Designing a minibinder against bacterial nicotinamidase

The binder covers a patch of bacterial nicotinamidase made mostly of loops, with a few residues from strands and a helix. This surface mixes nonpolar side chains, charged groups and exposed backbone.

Target sequence: MKALIIVDVQNDFLPGGSLAVEHGDEIIPLINRLQSDYGLIVATQDWHPVHHKSFAKEHPGKSVFEVIELNGLEQRLWPTHCVQGSSGAAFHEQLDMDRVEAVFRKGIDPEIDSYSGFFDNGRRKNTGLAGYLRDRNIEEVHVCGLAADYCVYFTAKDALSLGFKTAILTDATKAIDPAQFEKLARSFEEDSGRLI

Starting binder, 78 residues: HNNLTPAERRERERRMLIRLIGNAQRLLRGEDYDPDADLPDVTADERHAKQVNKQLSPAELRIAVRMARHQLREVRAQ

Folding the sequences together gives this model.
Amino acid sequence: MKALIIVDVQNDFLPGGSLAVEHGDEIIPLINRLQSDYGLIVATQDWHPVHHKSFAKEHPGKSVFEVIELNGLEQRLWPTHCVQGSSGAAFHEQLDMDRVEAVFRKGIDPEIDSYSGFFDNGRRKNTGLAGYLRDRNIEEVHVCGLAADYCVYFTAKDALSLGFKTAILTDATKAIDPAQFEKLARSFEEDSGRLI
Amino acid sequence: HNNLTPAERRERERRMLIRLIGNAQRLLRGEDYDPDADLPDVTADERHAKQVNKQLSPAELRIAVRMARHQLREVRAQ
């Protein structure tokens, strides 16, 4: 049985949002149509406290996209986004959530960012997603959503490392940096991931 | 400056944001000169942000423009 993981289709990652992915909204109709092909559908949700330390504004003298060391980890700094309870953190209104069985919030700890839907960036805490999938006898996962070169890629990479057969649905994702995603996609395939 | 009124701080921030937008847009066009480099209210933080911008991809620069425009709207609403 296969599951669909819909990654972070939230207003702040879409046109008009604080960390908008260009053309990201174009994936939503396809994601809605694809849902009928899966026995299990789950979503991840970036859900940051207002002073999350991945935000550039929390570091005087630092800029968006600058890389710093945060609690022993390499951290790229982002615009403020997906603040808990904000409209920016809400799923897009046109995303069909009726068939989504569970939502796995991530990035809750202010001290550590969480790109993957499975683990924080230091693999110190998990979200419970792996256990949820295994309890449902899922052996294969398909990953879509935003952004292809960050949360989507890292979710797919963690799924592979956890032993799931894993595909990235390339028509149902968009990258912040398409050239970066091309490199990551090749690495994903080298690790036996699939691009569909 | 440390003795600026709230309105003066907002106006300085407004000018800085306009310059940062222009800087990112010039970089998107393949231009890396800074016509504002010698203006008296350019801070070390602004100069640092411009150096970081030179390392950004076109996609990241477009996000930087959008972030700065959002901040500018907030400043103007005050």

All structures and outcomes here are computed, so "stronger" and "weaker" describe the predicted quality of the interface and rest on no experiment. Each mutant is made from the running best and compared with it.

Mutant 1. The starting binder cannot be placed reliably on the target, so its Glu60, in helix 3, has no defined contacts. What happens on changing glutamate 60 to methionine? Result: The modelled interaction gets much stronger, and this mutant becomes the running best. Met60 lies against target Phe65, Arg76, Tyr150 and Ile176. A flexible, uncharged side chain probably suits these largely nonpolar surroundings better than a carboxylate, which is costly to bury.

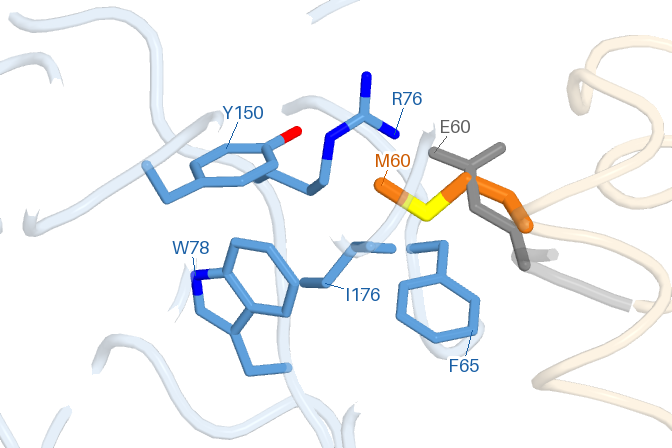
Glutamate 60 to methionine, with the old side chain in gray, the new one in orange, and target Phe65, Arg76, Trp78, Tyr150 and Ile176 in blue. Here and below, any dashes link polar atoms that lie close in one sampled model; the discussion ignores those that don't recur across predictions.

Mutant 2. In helix 2, binder Val52 rests against target Ser63 and Glu66. How does valine 52 to leucine fare? Result: The modelled interaction weakens, so valine stays. Leucine meets the same residues, and the contacts alone do not explain the loss.

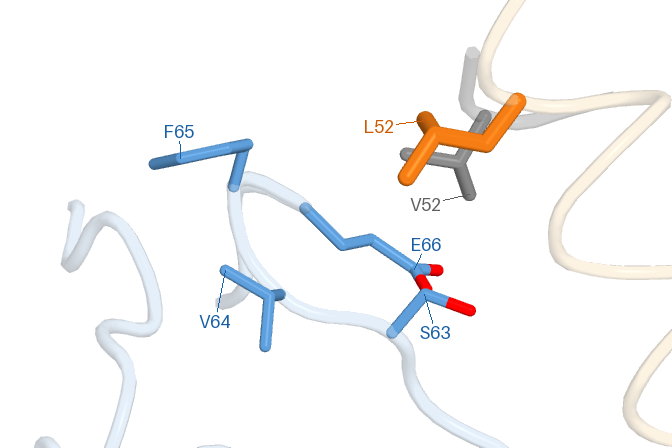
Valine 52 to leucine, beside target Ser63, Val64, Phe65 and Glu66.

Mutant 3. Binder Asp45, also in helix 2, only grazes target Gly61. What does aspartate 45 to glutamate do? Result: The modelled interaction is about the same, and aspartate is kept. Glutamate finds no lasting partner, suggesting that this position contributes little with either acid.

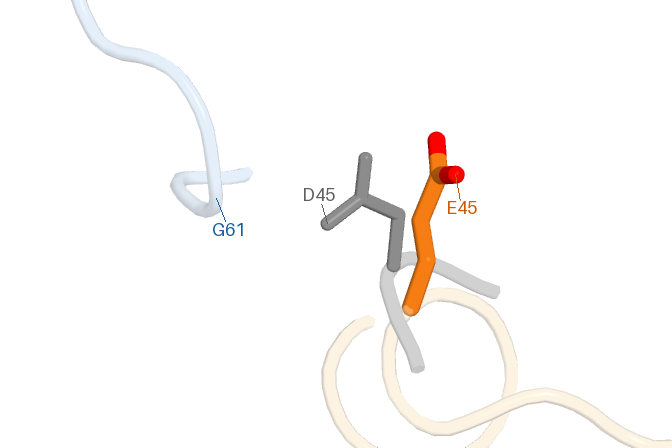
Aspartate 45 to glutamate, with target Gly61.

Mutant 4. His48 of binder helix 2 contacts target Lys62 and Glu66, forming a hydrogen bond with the latter. What follows from histidine 48 to glutamate? Result: The modelled interaction gets much weaker, and histidine remains. The mutant has no dependable placement on the target. A likely cause is that a hydrogen bond donor gives way to a negative charge facing target Glu66.

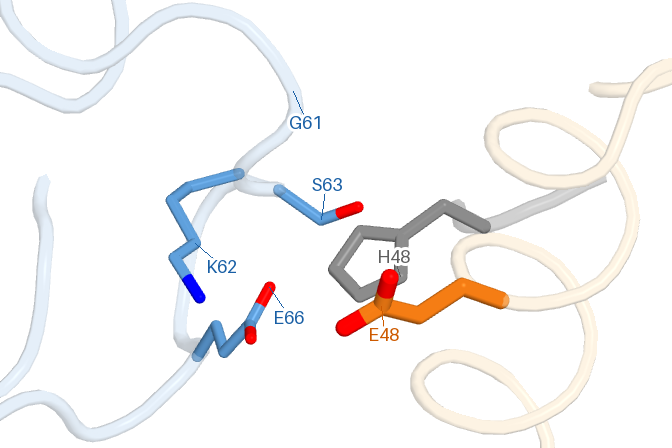
Histidine 48 to glutamate, with target Gly61, Lys62, Ser63 and Glu66.

Mutant 5. Next along helix 2, binder Ala49 brushes target Ser63. What is the effect of alanine 49 to leucine? Result: A weaker modelled interaction leaves alanine in place. Leucine makes fuller contact with Ser63, but a large nonpolar group may be a poor match for that small polar residue.

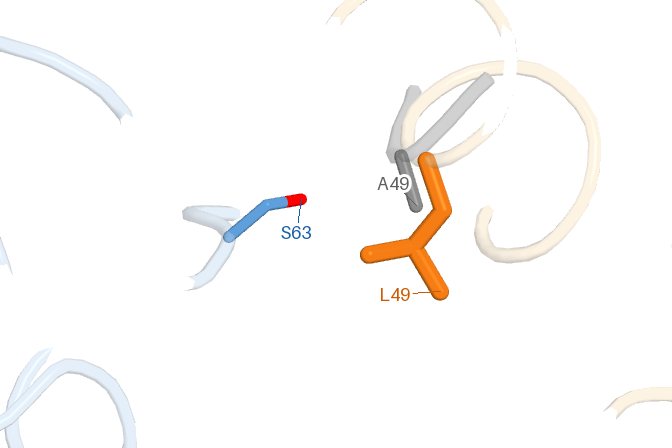
Alanine 49 to leucine, beside target Ser63.

Mutant 6. Binder Ile63, in helix 3, sits against target Phe65 and Ile176. How does isoleucine 63 to alanine compare? Result: The modelled interaction becomes much stronger, and Ala63 joins Met60 in the running best. Alanine touches only Phe65. Further along the helix, binder Arg66 now reaches target Ala20, and binder His70 gains hydrogen bonds to the backbone of target Gly16 and Gly17. Removing bulk probably lets the helix settle closer to this loop.

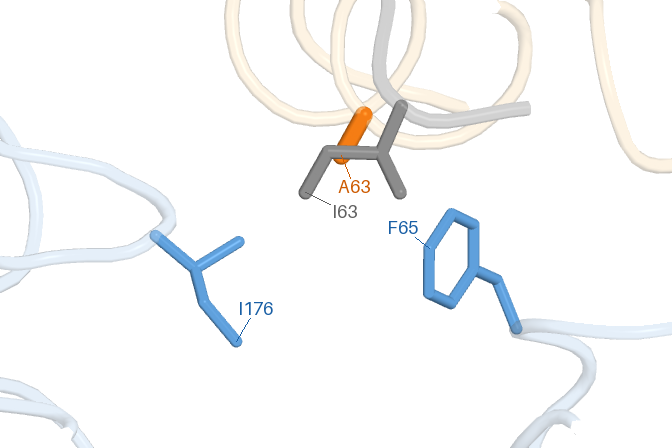
Isoleucine 63 to alanine, with target Phe65 and Ile176.

Mutant 7. Early in helix 3, binder Ala59 lies against target Asp177. What comes of alanine 59 to leucine? Result: The modelled interaction is far weaker, so the mutation is dropped. Leucine still touches Asp177, but binder Ser57 loses its hydrogen bond to that residue. The added bulk may push these partners apart.

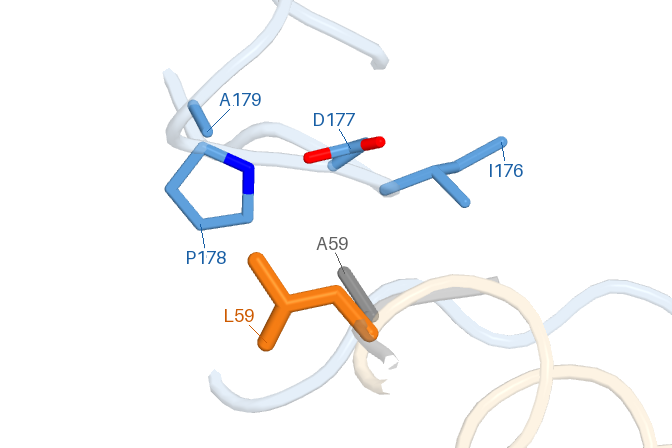
Alanine 59 to leucine, near target Ile176, Asp177, Pro178 and Ala179.

Mutant 8. His70 in binder helix 3 hydrogen-bonds to the backbone of target Gly16 and Gly17 and leans on Gly17 and Ser18. What does histidine 70 to lysine bring? Result: The modelled interaction gets weaker, and histidine is retained. Lysine touches the same residues without the hydrogen bonds. Binder Arg66 loses its packing against target Ala20 and Glu22, while binder Met67 trades target Leu19 for Val64. The histidine ring seems to hold the helix in position along the loop.

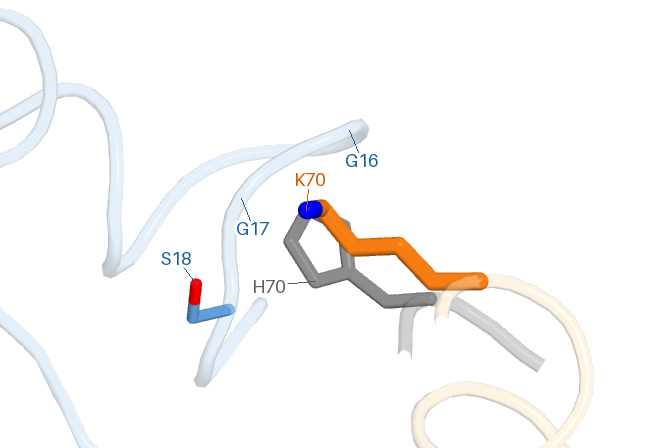
Histidine 70 to lysine, beside target Gly16, Gly17 and Ser18.

Mutant 9. Binder Ala59 still contacts target Asp177. How does alanine 59 to arginine turn out? Result: The mutation weakens the modelled interaction and is set aside. Arginine forms a salt bridge with target Glu22 and touches Asp177 and Pro178. However, binder His48 loses contact with target Lys62, and binder His70 loses its hydrogen bond to target Gly17. As with leucine, a large residue here appears to disturb contacts elsewhere.

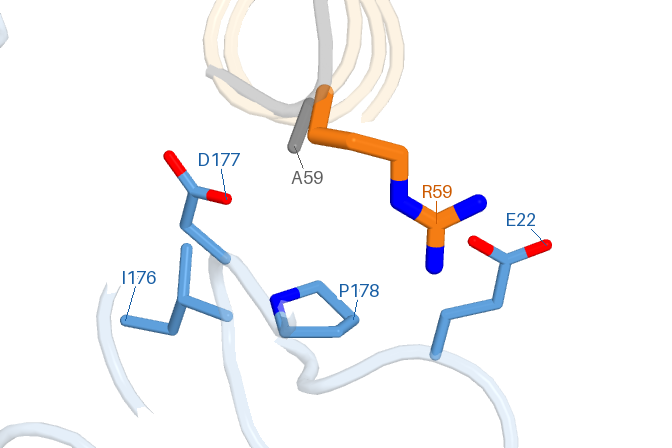
Alanine 59 to arginine, with target Glu22, Ile176, Asp177 and Pro178.

Mutant 10. Binder Arg66, in helix 3, lies along target Ala20 and Glu22, with a hydrogen bond to the Ala20 backbone and a salt bridge to Glu22. What happens with arginine 66 to lysine? Result: The modelled interaction is weaker, so arginine stays. Lysine keeps the salt bridge but loses Ala20, perhaps because its amine cannot span these partners as arginine's broader tip does.

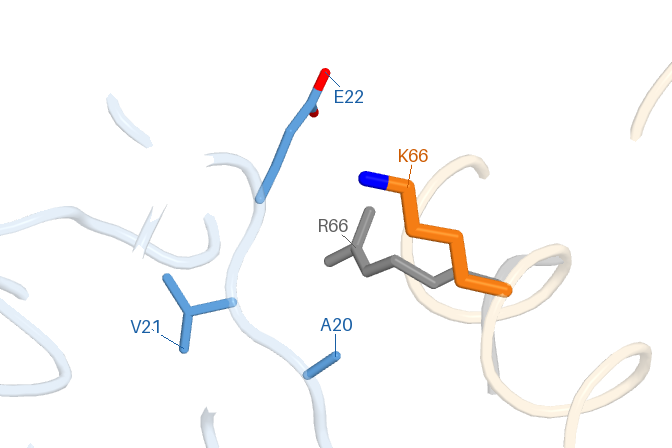
Arginine 66 to lysine, near target Ala20, Val21 and Glu22.

Mutant 11. In the running best, Met60 contacts target Phe65 and Arg76. What does methionine 60 to glutamine do? Result: The modelled interaction hardly changes, and methionine is kept. Glutamine touches only Phe65, and the binder also loses His48's contact with target Lys62, Arg66's packing against target Ala20 and His70's hydrogen bond to target Gly17. Why these losses cost so little is unclear. Since glutamine resembles glutamate in shape, the starting residue's drawback was probably its charge.

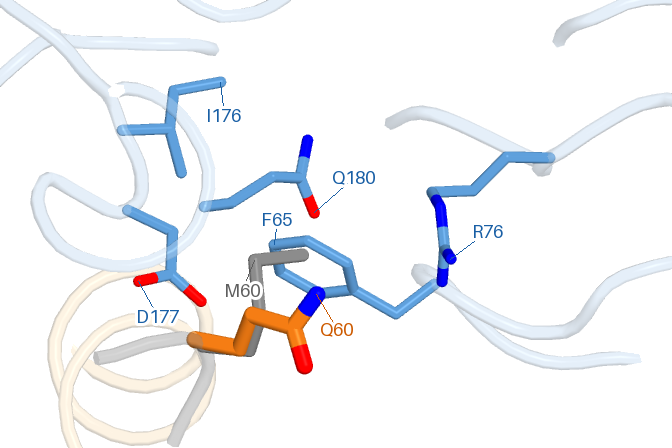
Methionine 60 to glutamine, with target Phe65, Arg76, Ile176, Asp177 and Gln180.

Mutant 12. Met67 of binder helix 3 touches target Leu19, Phe65 and Pro79. How does methionine 67 to valine fare? Result: The modelled interaction strengthens, and Val67 is carried forward. Valine keeps Phe65 and Pro79 but gives up Leu19, and binder Arg66 no longer packs against target Ala20. The contacts do not account for the gain, though a compact side chain may lose less freedom on binding.

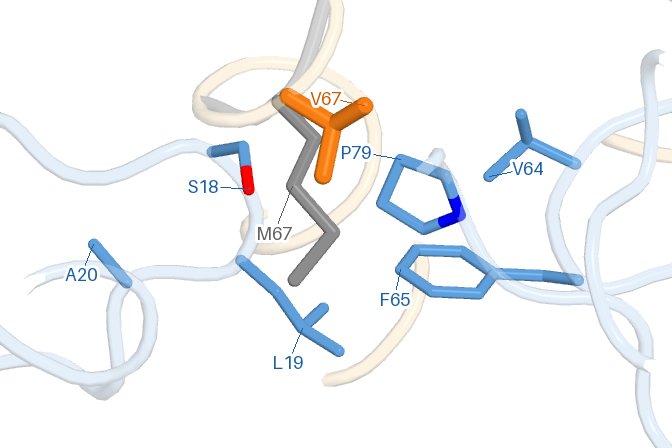
Methionine 67 to valine, among target residues including Leu19, Val64, Phe65 and Pro79.

Mutant 13. Binder Ala49 continues to make only glancing contact with target Ser63. What follows from alanine 49 to valine? Result: The modelled interaction holds about level, and alanine remains. Valine likewise just skims Ser63, while binder His48 gains a hydrogen bond to the backbone of target Gly61. Valine may be small enough to fit where leucine was unfavorable.

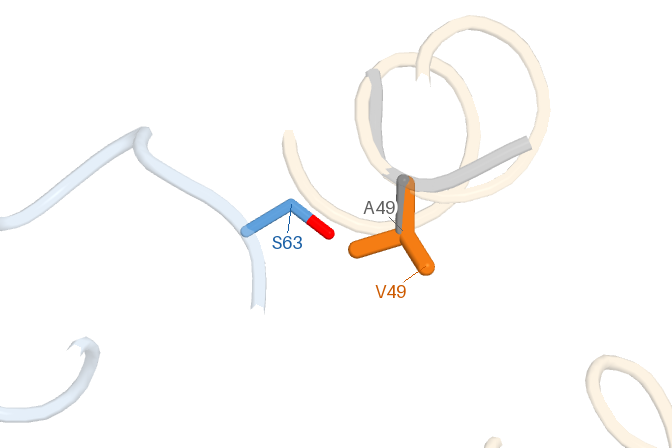
Alanine 49 to valine, with target Ser63.

Mutant 14. With Val67 beside it, binder Arg66 retains its hydrogen bond to the target Ala20 backbone, and its packing and salt bridge with Glu22. What does arginine 66 to lysine do in this setting? Result: The modelled interaction is essentially unchanged, and arginine is kept. Lysine again holds only Glu22. Arginine had already lost its packing against Ala20, so there may be less to give up than in mutant 10.

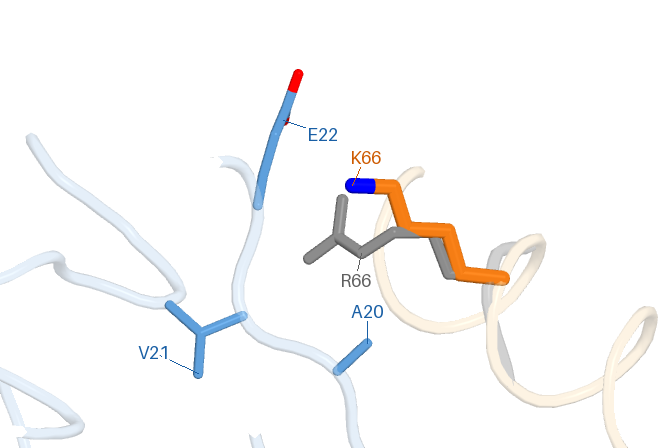
Arginine 66 to lysine, beside target Ala20, Val21 and Glu22.

Mutant 15. Binder Arg73, late in helix 3, has no persistent contact with the target. What is the effect of arginine 73 to glutamine? Result: Little changes in the modelled interaction, and the running best stands. Glutamine finds no steady partner either, so the position probably lies outside the interface.

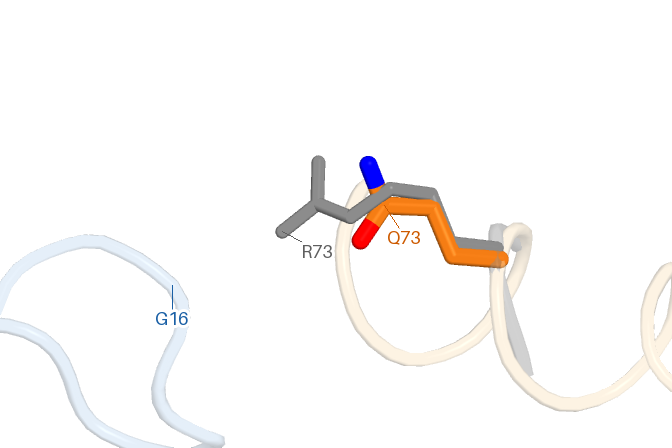
Arginine 73 to glutamine, with target Gly16.

Mutant 16. Binder Val67 rests on target Phe65 and Pro79. How does valine 67 to tyrosine compare? Result: The modelled interaction gets weaker, so valine stays. Tyrosine touches target Val64 and Pro79 but leaves Phe65, while binder His48 gains a hydrogen bond to the target Gly61 backbone. The ring may be too large to sit against Phe65 as valine and methionine do.

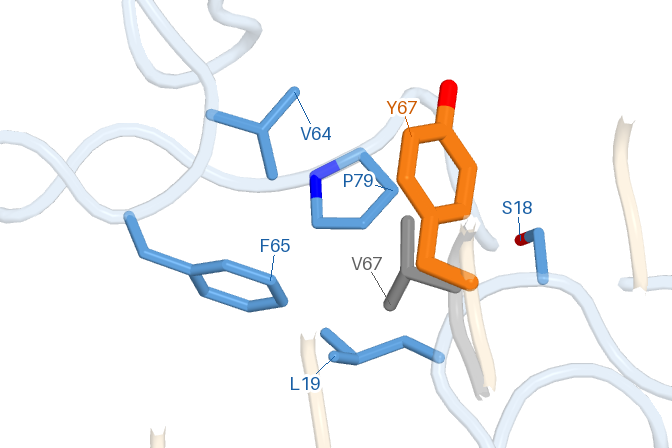
Valine 67 to tyrosine, among target Ser18, Leu19, Val64, Phe65 and Pro79.

The best design overall is mutant 12, which combines glutamate 60 to methionine, isoleucine 63 to alanine and methionine 67 to valine. Its interface is predicted with confidence, and its modelled interaction is much stronger than that of the start.

Final binder: HNNLTPAERRERERRMLIRLIGNAQRLLRGEDYDPDADLPDVTADERHAKQVNKQLSPAMLRAAVRVARHQLREVRAQ

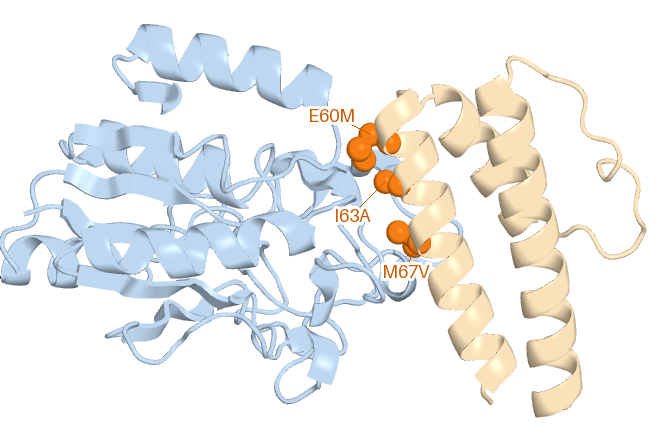
The whole final complex, with the target in pale blue, the binder in pale orange and the side chains that differ from the start as orange spheres.

The predictions favor a binder that surrounds target Phe65 with nonpolar side chains, here Leu56, Met60, Ala63, Ala64 and Val67. Position 60 does best uncharged, as methionine or glutamine, position 63 as a small residue, and position 67 as a compact one that also reaches target Pro79.

Around this core, they favor well-placed polar partners: binder His48 for target Glu66, binder Ser57 for target Asp177, and binder His70 for the backbone of target Gly16 and Gly17. A positive side chain at binder position 66 pairs with target Glu22, with arginine matching or beating lysine depending on its neighbor. Binder positions 45 and 73 tolerate the mutations tried.

The predictions disfavor glutamate at binder positions 48 and 60, and lysine at 70. They also disfavor excess bulk, even when it adds contacts: leucine at 49 or 52, leucine or arginine at 59, isoleucine at 63 and tyrosine at 67.